# Interface edits in an antibody Fv against a DUF4164 family protein

The target is a DUF4164 family protein from Gammaproteobacteria.

Target sequence: MSNDTLDKLREELDDLGERLKRERDELQVKLNLAKLEAREEWDEAEHKWEHFRAKAARVGREAGEASKEVGAAARLLAEEVKEAYRRIRRLL

Starting Fv, numbered sequentially along each chain: VH: QVQLVQSGAEVKKPGASVKVSCKASGYIYPLSKNGWFRQAPGQGLEWIGDIIPFFGDPNYNEIFKGKATMTADTSTNTAYMELSSLRSEDTAVYYCSRSEKPSNFEYWGQGTLVTVSS VL: DIQMTQRPDSLSASVGDRVTMSCKSSQSLFSSVLNIDRLTWYQQKPGQPPKLLIYWANIRASGVPDRFSGSGSGTDFTFTISSLQPEDIATYYCQNSNIDTYTFGQGTKVEIK

All structures and binding effects described here are computed, not measured.

## 1. Heavy Leu31Gly + Phe55Leu

Heavy Leu31 in CDR-H1 rests against target Glu80, and heavy Phe55 in CDR-H2 covers target Lys55, Ala73 and Leu77. There is reason to expect that these edits make binding much weaker, so the starting design remains the current lead. No reliable bound structure emerges. Both side chains shrink, which probably costs packing.

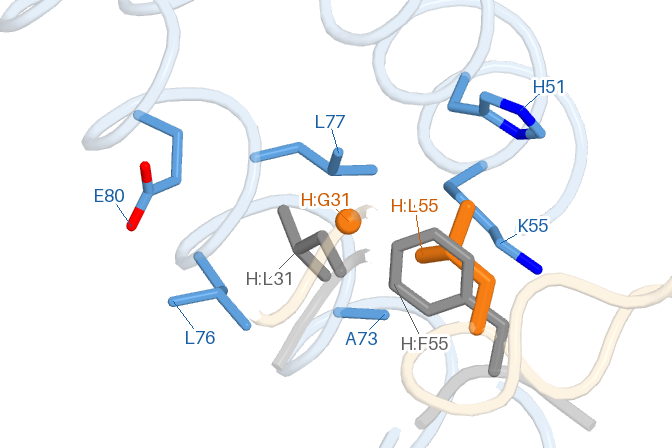
Heavy Leu31Gly + Phe55Leu overlaid on the earlier pose, with old side chains gray, new ones orange and target residues, including Lys55, Leu77 and Glu80, blue. Each close-up shows one of several predicted models, with close polar atoms joined by dashes; the discussion ignores those that don't recur across predictions.

## 2. Heavy Leu31Tyr + light Val33Gly + Asn35Tyr

Heavy Leu31 touches target Glu80. In CDR-L1, Val33 and Asn35 contact target Gln28 and Asn32 and make backbone hydrogen bonds to target Asn32 and Arg39. As a variant of the current lead, this mutant is predicted to be a far weaker binder and is dropped. Its placement is uncertain, but the rings may crowd the interface, or glycine may loosen the loop.

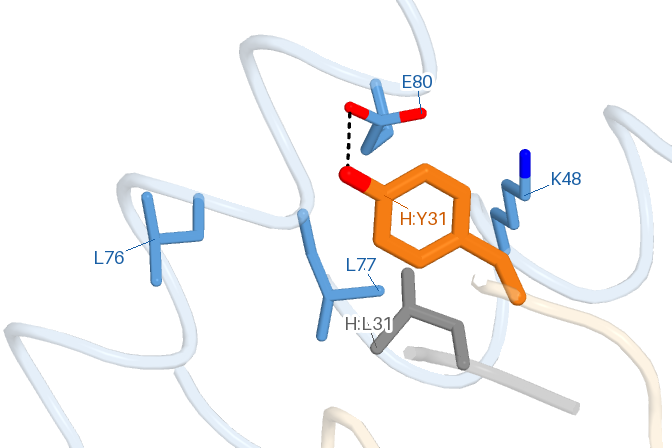
Heavy Leu31Tyr beside target Lys48, Leu76, Leu77 and Glu80.

## 3. Heavy Ile52Leu + light Arg38Gly + Ile99Met

Heavy Ile52 (CDR-H2) and light Ile99 (CDR-L3) lie against target His51 and His47, respectively, while light Arg38 (CDR-L1) forms a salt bridge with target Asp43. After these edits, the modelled binder holds on far more loosely, and the current lead stands. The new contacts are unresolved. Losing the charge pair is a plausible cause, though it is not tested alone.

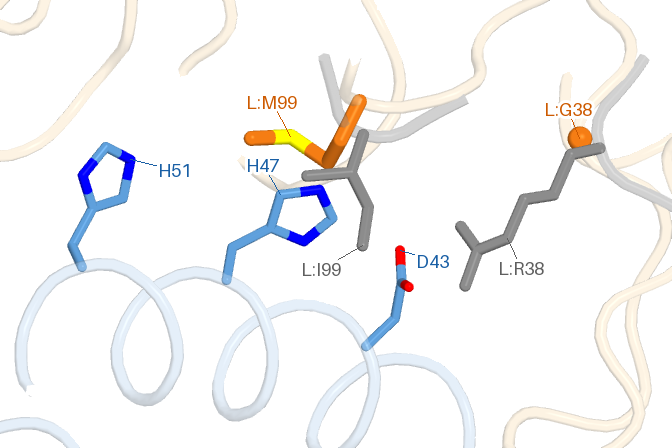
Light Arg38Gly + Ile99Met overlaid on the earlier pose, near target Asp43, His47 and His51.

## 4. Heavy Tyr29Met + Phe55Tyr + light Asn35Gln

Heavy Tyr29 in CDR-H1 hydrogen-bonds to target Lys48, heavy Phe55 covers target Lys55, Ala73 and Leu77, and light Asn35 meets target Asn32 and Arg39. The mutant shows much poorer predicted binding and is discarded. It has no dependable pose. Methionine lacks the tyrosine hydroxyl, and a new hydroxyl at heavy 55 may suit that largely nonpolar patch poorly.

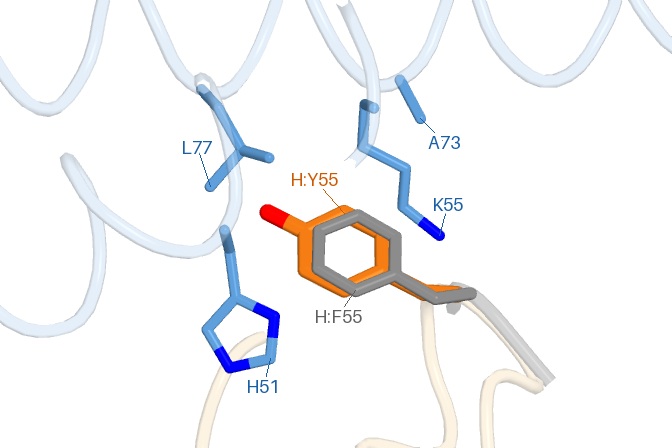
Heavy Phe55Tyr beside target His51, Lys55, Ala73 and Leu77.

## 5. Heavy Tyr29Leu + Asp57Met

Heavy Tyr29 bonds to target Lys48, and heavy Asp57 in CDR-H2 pairs with target Lys55 and Arg58. The combination counts as a large predicted loss for binding and is not kept. The complex is poorly defined, perhaps because two nonpolar side chains replace the polar partners of three basic residues.

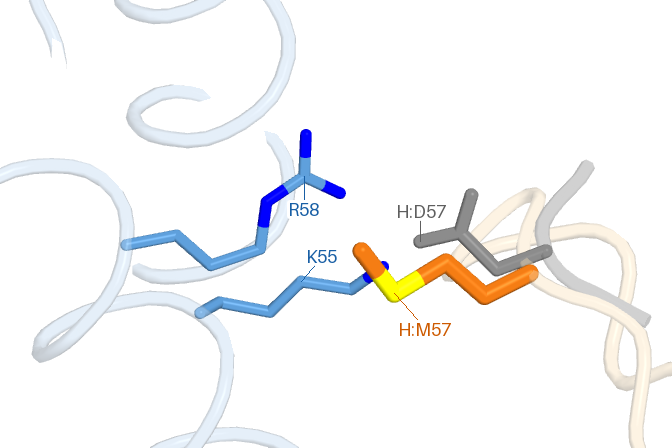
Heavy Asp57Met overlaid on the earlier pose, near target Lys55 and Arg58.

## 6. Heavy Ser103Gly

Heavy Ser103 in CDR-H3 has no consistent target contact. Taken alone, this edit is expected to make the Fv bind far less tightly, and it is rejected. No clear pose results, and contacts do not explain the loss. In this sequence context, glycine may make the loop too flexible.

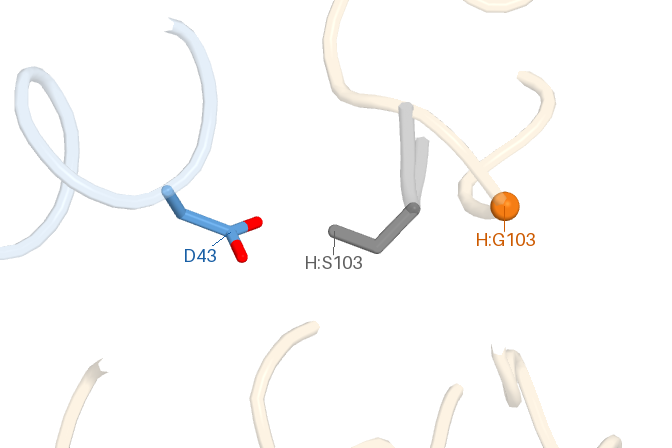
Heavy Ser103Gly overlaid on the earlier pose, near target Asp43.

## 7. Light Val33Thr

Light Val33 sits against target Gln28 and shares a main-chain hydrogen bond with target Asn32. There is reason to expect weaker binding with threonine, so valine stays. The mutant cannot be placed reliably. Because the two side chains are similar in shape, the added polarity is the likely drawback.

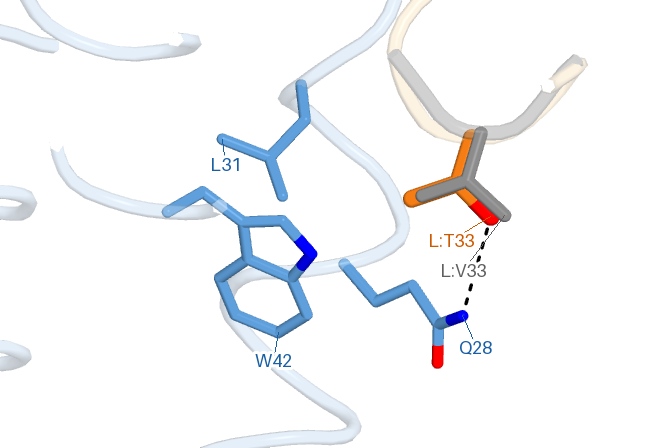
Light Val33Thr beside target Gln28, Leu31 and Trp42.

## 8. Heavy Pro102Gly + light Val33Gly + Leu34Ile

Heavy Pro102 in CDR-H3 contacts target Glu44 and His47. In CDR-L1, Val33 meets target Gln28 and Asn32, and Leu34 meets target Arg39, Trp42 and Asp43. Relative to the current lead, this mutant is a far weaker predicted binder and is set aside. Its contacts are undetermined, but the glycines could remove packing and slacken both loops.

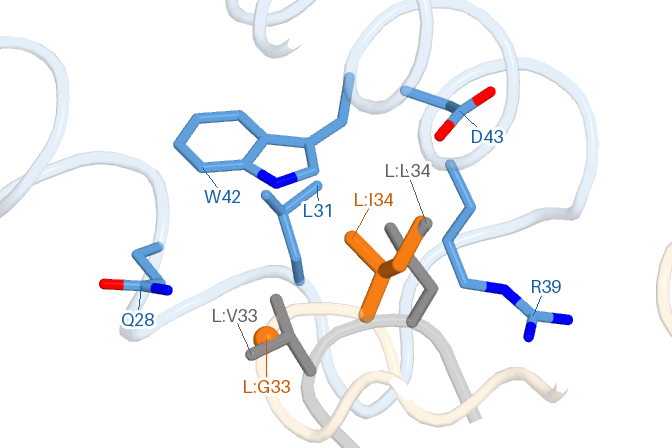
Light Val33Gly + Leu34Ile beside target Gln28, Leu31, Arg39 and Trp42.

## 9. Heavy Pro102Ala + light Leu34Ile

Heavy Pro102 lies against target Glu44 and His47, and light Leu34 against target Arg39, Trp42 and Asp43. After these edits, the binder is predicted to hold on more tightly and becomes the current lead.

Light Ile34 keeps a backbone hydrogen bond to target Arg39 and nestles among target Leu31, Arg39 and Trp42, while heavy Ala102 only grazes target Asp43 and Glu44. Isoleucine's branching may fit the hydrophobic patch better, although neither edit is isolated. Its presence here also points to one or both glycines as the problem in mutant 8.

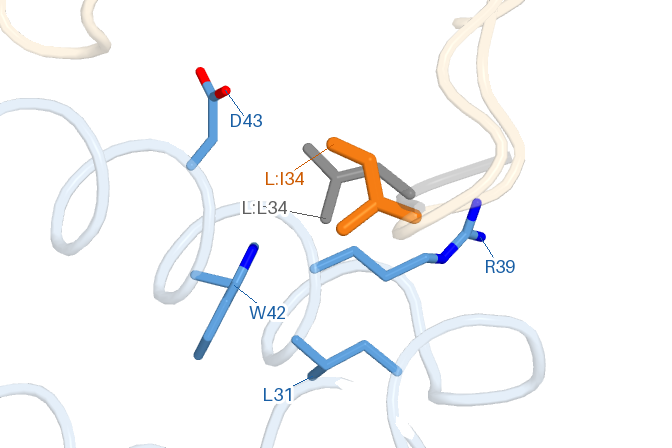
Light Leu34Ile beside target Leu31, Arg39, Trp42 and Asp43.

## 10. Heavy Phe54Val + Ala102Pro

Heavy Phe54 in CDR-H2 leans on target Leu76, and heavy Ala102 brushes target Asp43 and Glu44. The mutant shows much poorer computed binding and is dropped. No trustworthy pose is found. Valine may be too short to reach target Leu76, but its effect cannot be separated from that of the restored proline.

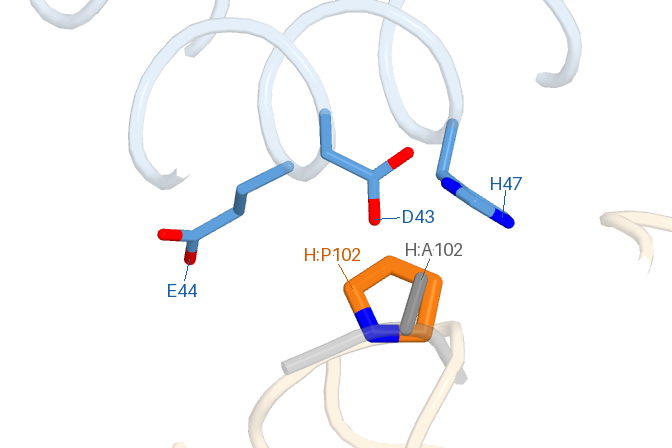
Heavy Ala102Pro beside target Asp43, Glu44 and His47.

## 11. Heavy Leu31Ile + light Ile34Asn

Heavy Leu31 now touches target Lys48 and Glu80, while light Ile34 contacts target Leu31, Arg39 and Trp42. The pair rates as a major predicted setback for binding and is discarded. The bound arrangement is unclear. Polar asparagine probably suits the hydrophobic patch poorly, and altered branching at heavy 31 may contribute.

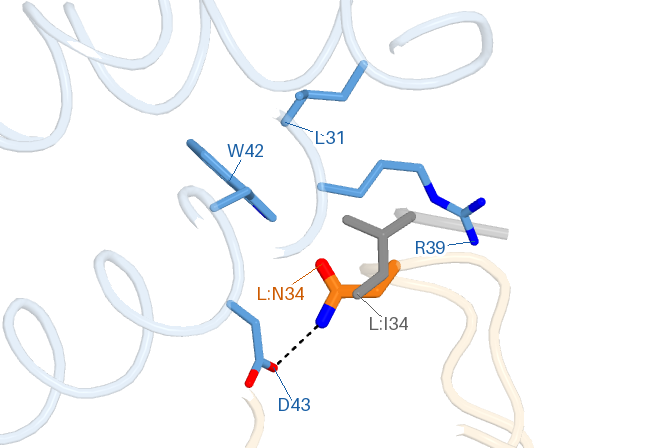
Light Ile34Asn beside target Leu31, Arg39, Trp42 and Asp43.

## 12. Heavy Asn104Arg

Heavy Asn104 in CDR-H3 makes no lasting contact with the target. On its own, this edit is predicted to tighten binding, and the mutant becomes the current lead. Heavy Arg104 forms a salt bridge with target Glu40. The long, positive side chain likely helps by reaching an acidic stretch of helix that asparagine leaves untouched.

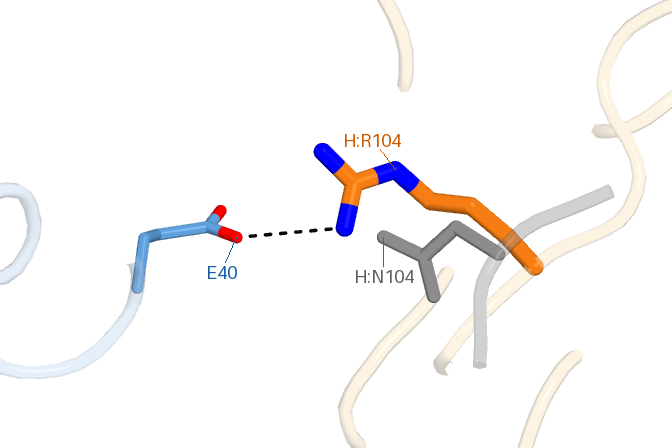
Heavy Asn104Arg beside target Glu40.

## 13. Heavy Glu100Ala + Ala102Pro + Ser103Gly

In CDR-H3, Glu100 and Ser103 skim target Glu44 and Asp43, respectively. Heavy Ala102 now contacts target His47 and makes a backbone hydrogen bond to target Glu44. There is reason to expect about the same binding after these edits, and the current lead is retained.

Heavy Ala100 and Gly103 have no stable contacts. Heavy Pro102, which lacks a backbone NH, touches target Glu44 and His47 without the hydrogen bond. Heavy Lys101 gains a salt bridge to target Glu44, which may compensate. Ser103Gly, costly in mutant 6, thus appears to depend on its surroundings.

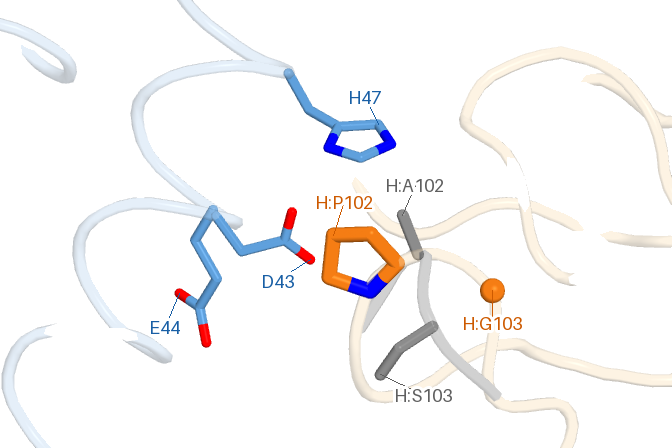
Heavy Ala102Pro + Ser103Gly beside target Asp43, Glu44 and His47.

## 14. Light Tyr55Asp

Light Tyr55, a framework residue, lies against target Glu40 and hydrogen-bonds to it. As a variant of the current lead, the mutant is a far weaker modelled binder and is rejected. Its position on the target is unresolved. Aspartate probably both forfeits the ring's packing and repels the glutamate.

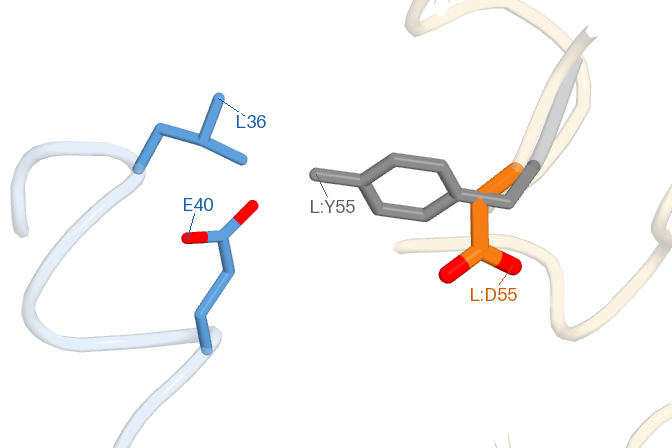
Light Tyr55Asp beside target Leu36 and Glu40.

## 15. Heavy Pro30Ile + Phe54Ile + light Ile99Arg

Heavy Pro30 in CDR-H1 has no persistent contact, heavy Phe54 touches target Leu76, and light Ile99 touches target His47. After these edits, the binder is expected to hold the target more tightly and becomes the current lead.

Light Arg99 keeps the contact with target His47 and adds salt bridges to target Asp43 and Glu50. Heavy Ile30 makes no regular contact, and heavy Ile54 just reaches target Leu76. The new charge pairs are the likeliest explanation, though no mutant separates the three edits.

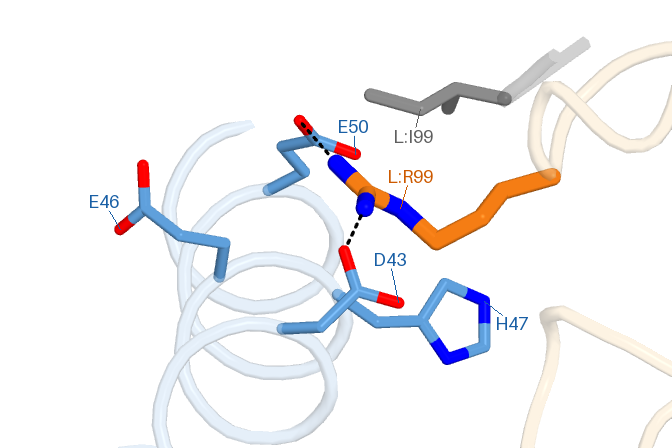
Light Ile99Arg beside target Asp43, Glu46, His47 and Glu50.

## 16. Heavy Lys101Arg + Ala102Pro

Heavy Lys101 in CDR-H3 rests on target Glu44. Heavy Ala102 makes a backbone hydrogen bond to that glutamate and touches target His47. The mutant shows poorer predicted binding and is not kept.

Heavy Arg101 forms salt bridges with target Glu41 and Glu44, while heavy Pro102 touches target Glu44 and His47 but loses the hydrogen bond. Since a similar trade is neutral in mutant 13, contacts do not fully explain the decline.

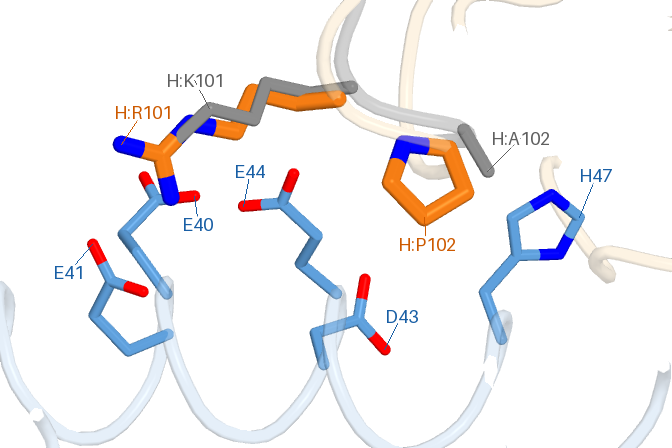
Heavy Lys101Arg + Ala102Pro beside target Glu40, Glu41, Glu44 and His47.

## 17. Heavy Lys101Tyr + light Asn35Glu + Tyr55His

Heavy Lys101, light Asn35 and light Tyr55 contact target Glu44, Asn32 and Glu40, respectively. The combination amounts to a large predicted loss of binding, and the current lead stands. No convincing complex is obtained. Removing a positive charge and adding a negative one probably disfavors this acidic surface, and histidine may not reproduce tyrosine's contacts.

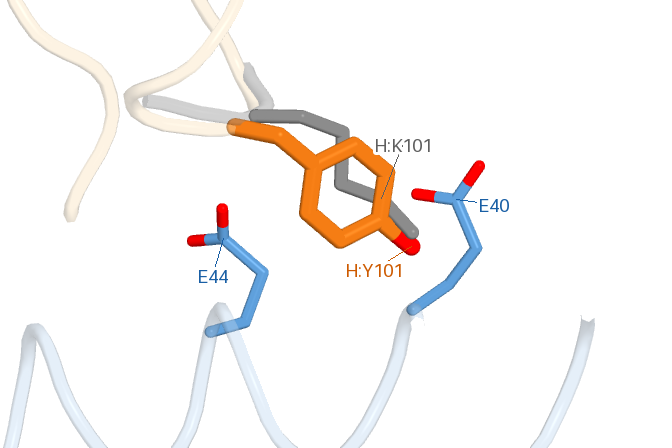
Heavy Lys101Tyr overlaid on the earlier pose, near target Glu40 and Glu44.

## Final design and target preferences

The best design is mutant 15, which carries heavy Pro30Ile + Phe54Ile + Pro102Ala + Asn104Arg and light Leu34Ile + Ile99Arg. It is predicted to bind far better than the starting Fv, with moderate confidence in the modelled interface.

Final sequence: VH: QVQLVQSGAEVKKPGASVKVSCKASGYIYILSKNGWFRQAPGQGLEWIGDIIPIFGDPNYNEIFKGKATMTADTSTNTAYMELSSLRSEDTAVYYCSRSEKASRFEYWGQGTLVTVSS VL: DIQMTQRPDSLSASVGDRVTMSCKSSQSLFSSVINIDRLTWYQQKPGQPPKLLIYWANIRASGVPDRFSGSGSGTDFTFTISSLQPEDIATYYCQNSNRDTYTFGQGTKVEIK

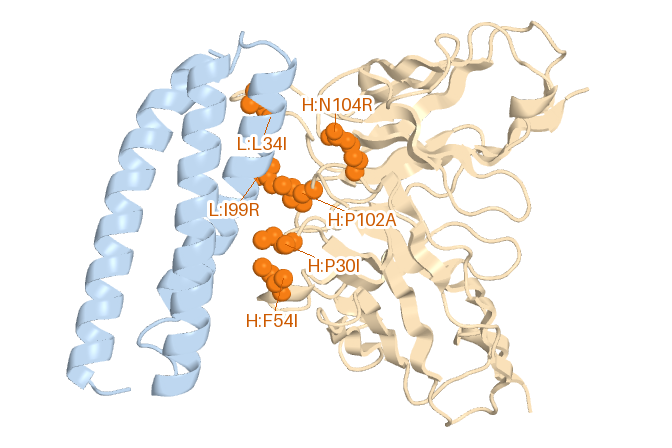
The final complex, with the target pale blue, the binder pale orange and side chains that differ from the start as orange spheres.

The predictions favor positive charge facing the target's acidic helix: arginines at heavy 104, light 38 and light 99 together engage target Glu40, Asp43 and Glu50. Light Tyr55 adds a hydrogen bond to target Glu40, and a small alanine at heavy 102 allows a backbone bond to target Glu44. The target's basic residues call for polar or acidic partners, with heavy Tyr29 meeting target Lys48 and heavy Asp57 meeting target Lys55 and Arg58.

The favored packing comes from branched nonpolar side chains at light 33 and 34 around target Trp42, and from heavy Leu31, Ile52 and Phe55. Light Trp56 and Ile59 cover target Leu36, but their alternatives are untested.

The predictions argue against an acid at light 55 and a polar side chain at light 33. Less certainly, because the evidence comes mostly from combined edits, they also disfavor polarity at light 34, replacement of heavy Leu31 or Phe55, and glycine at positions that pack against or pair with the target.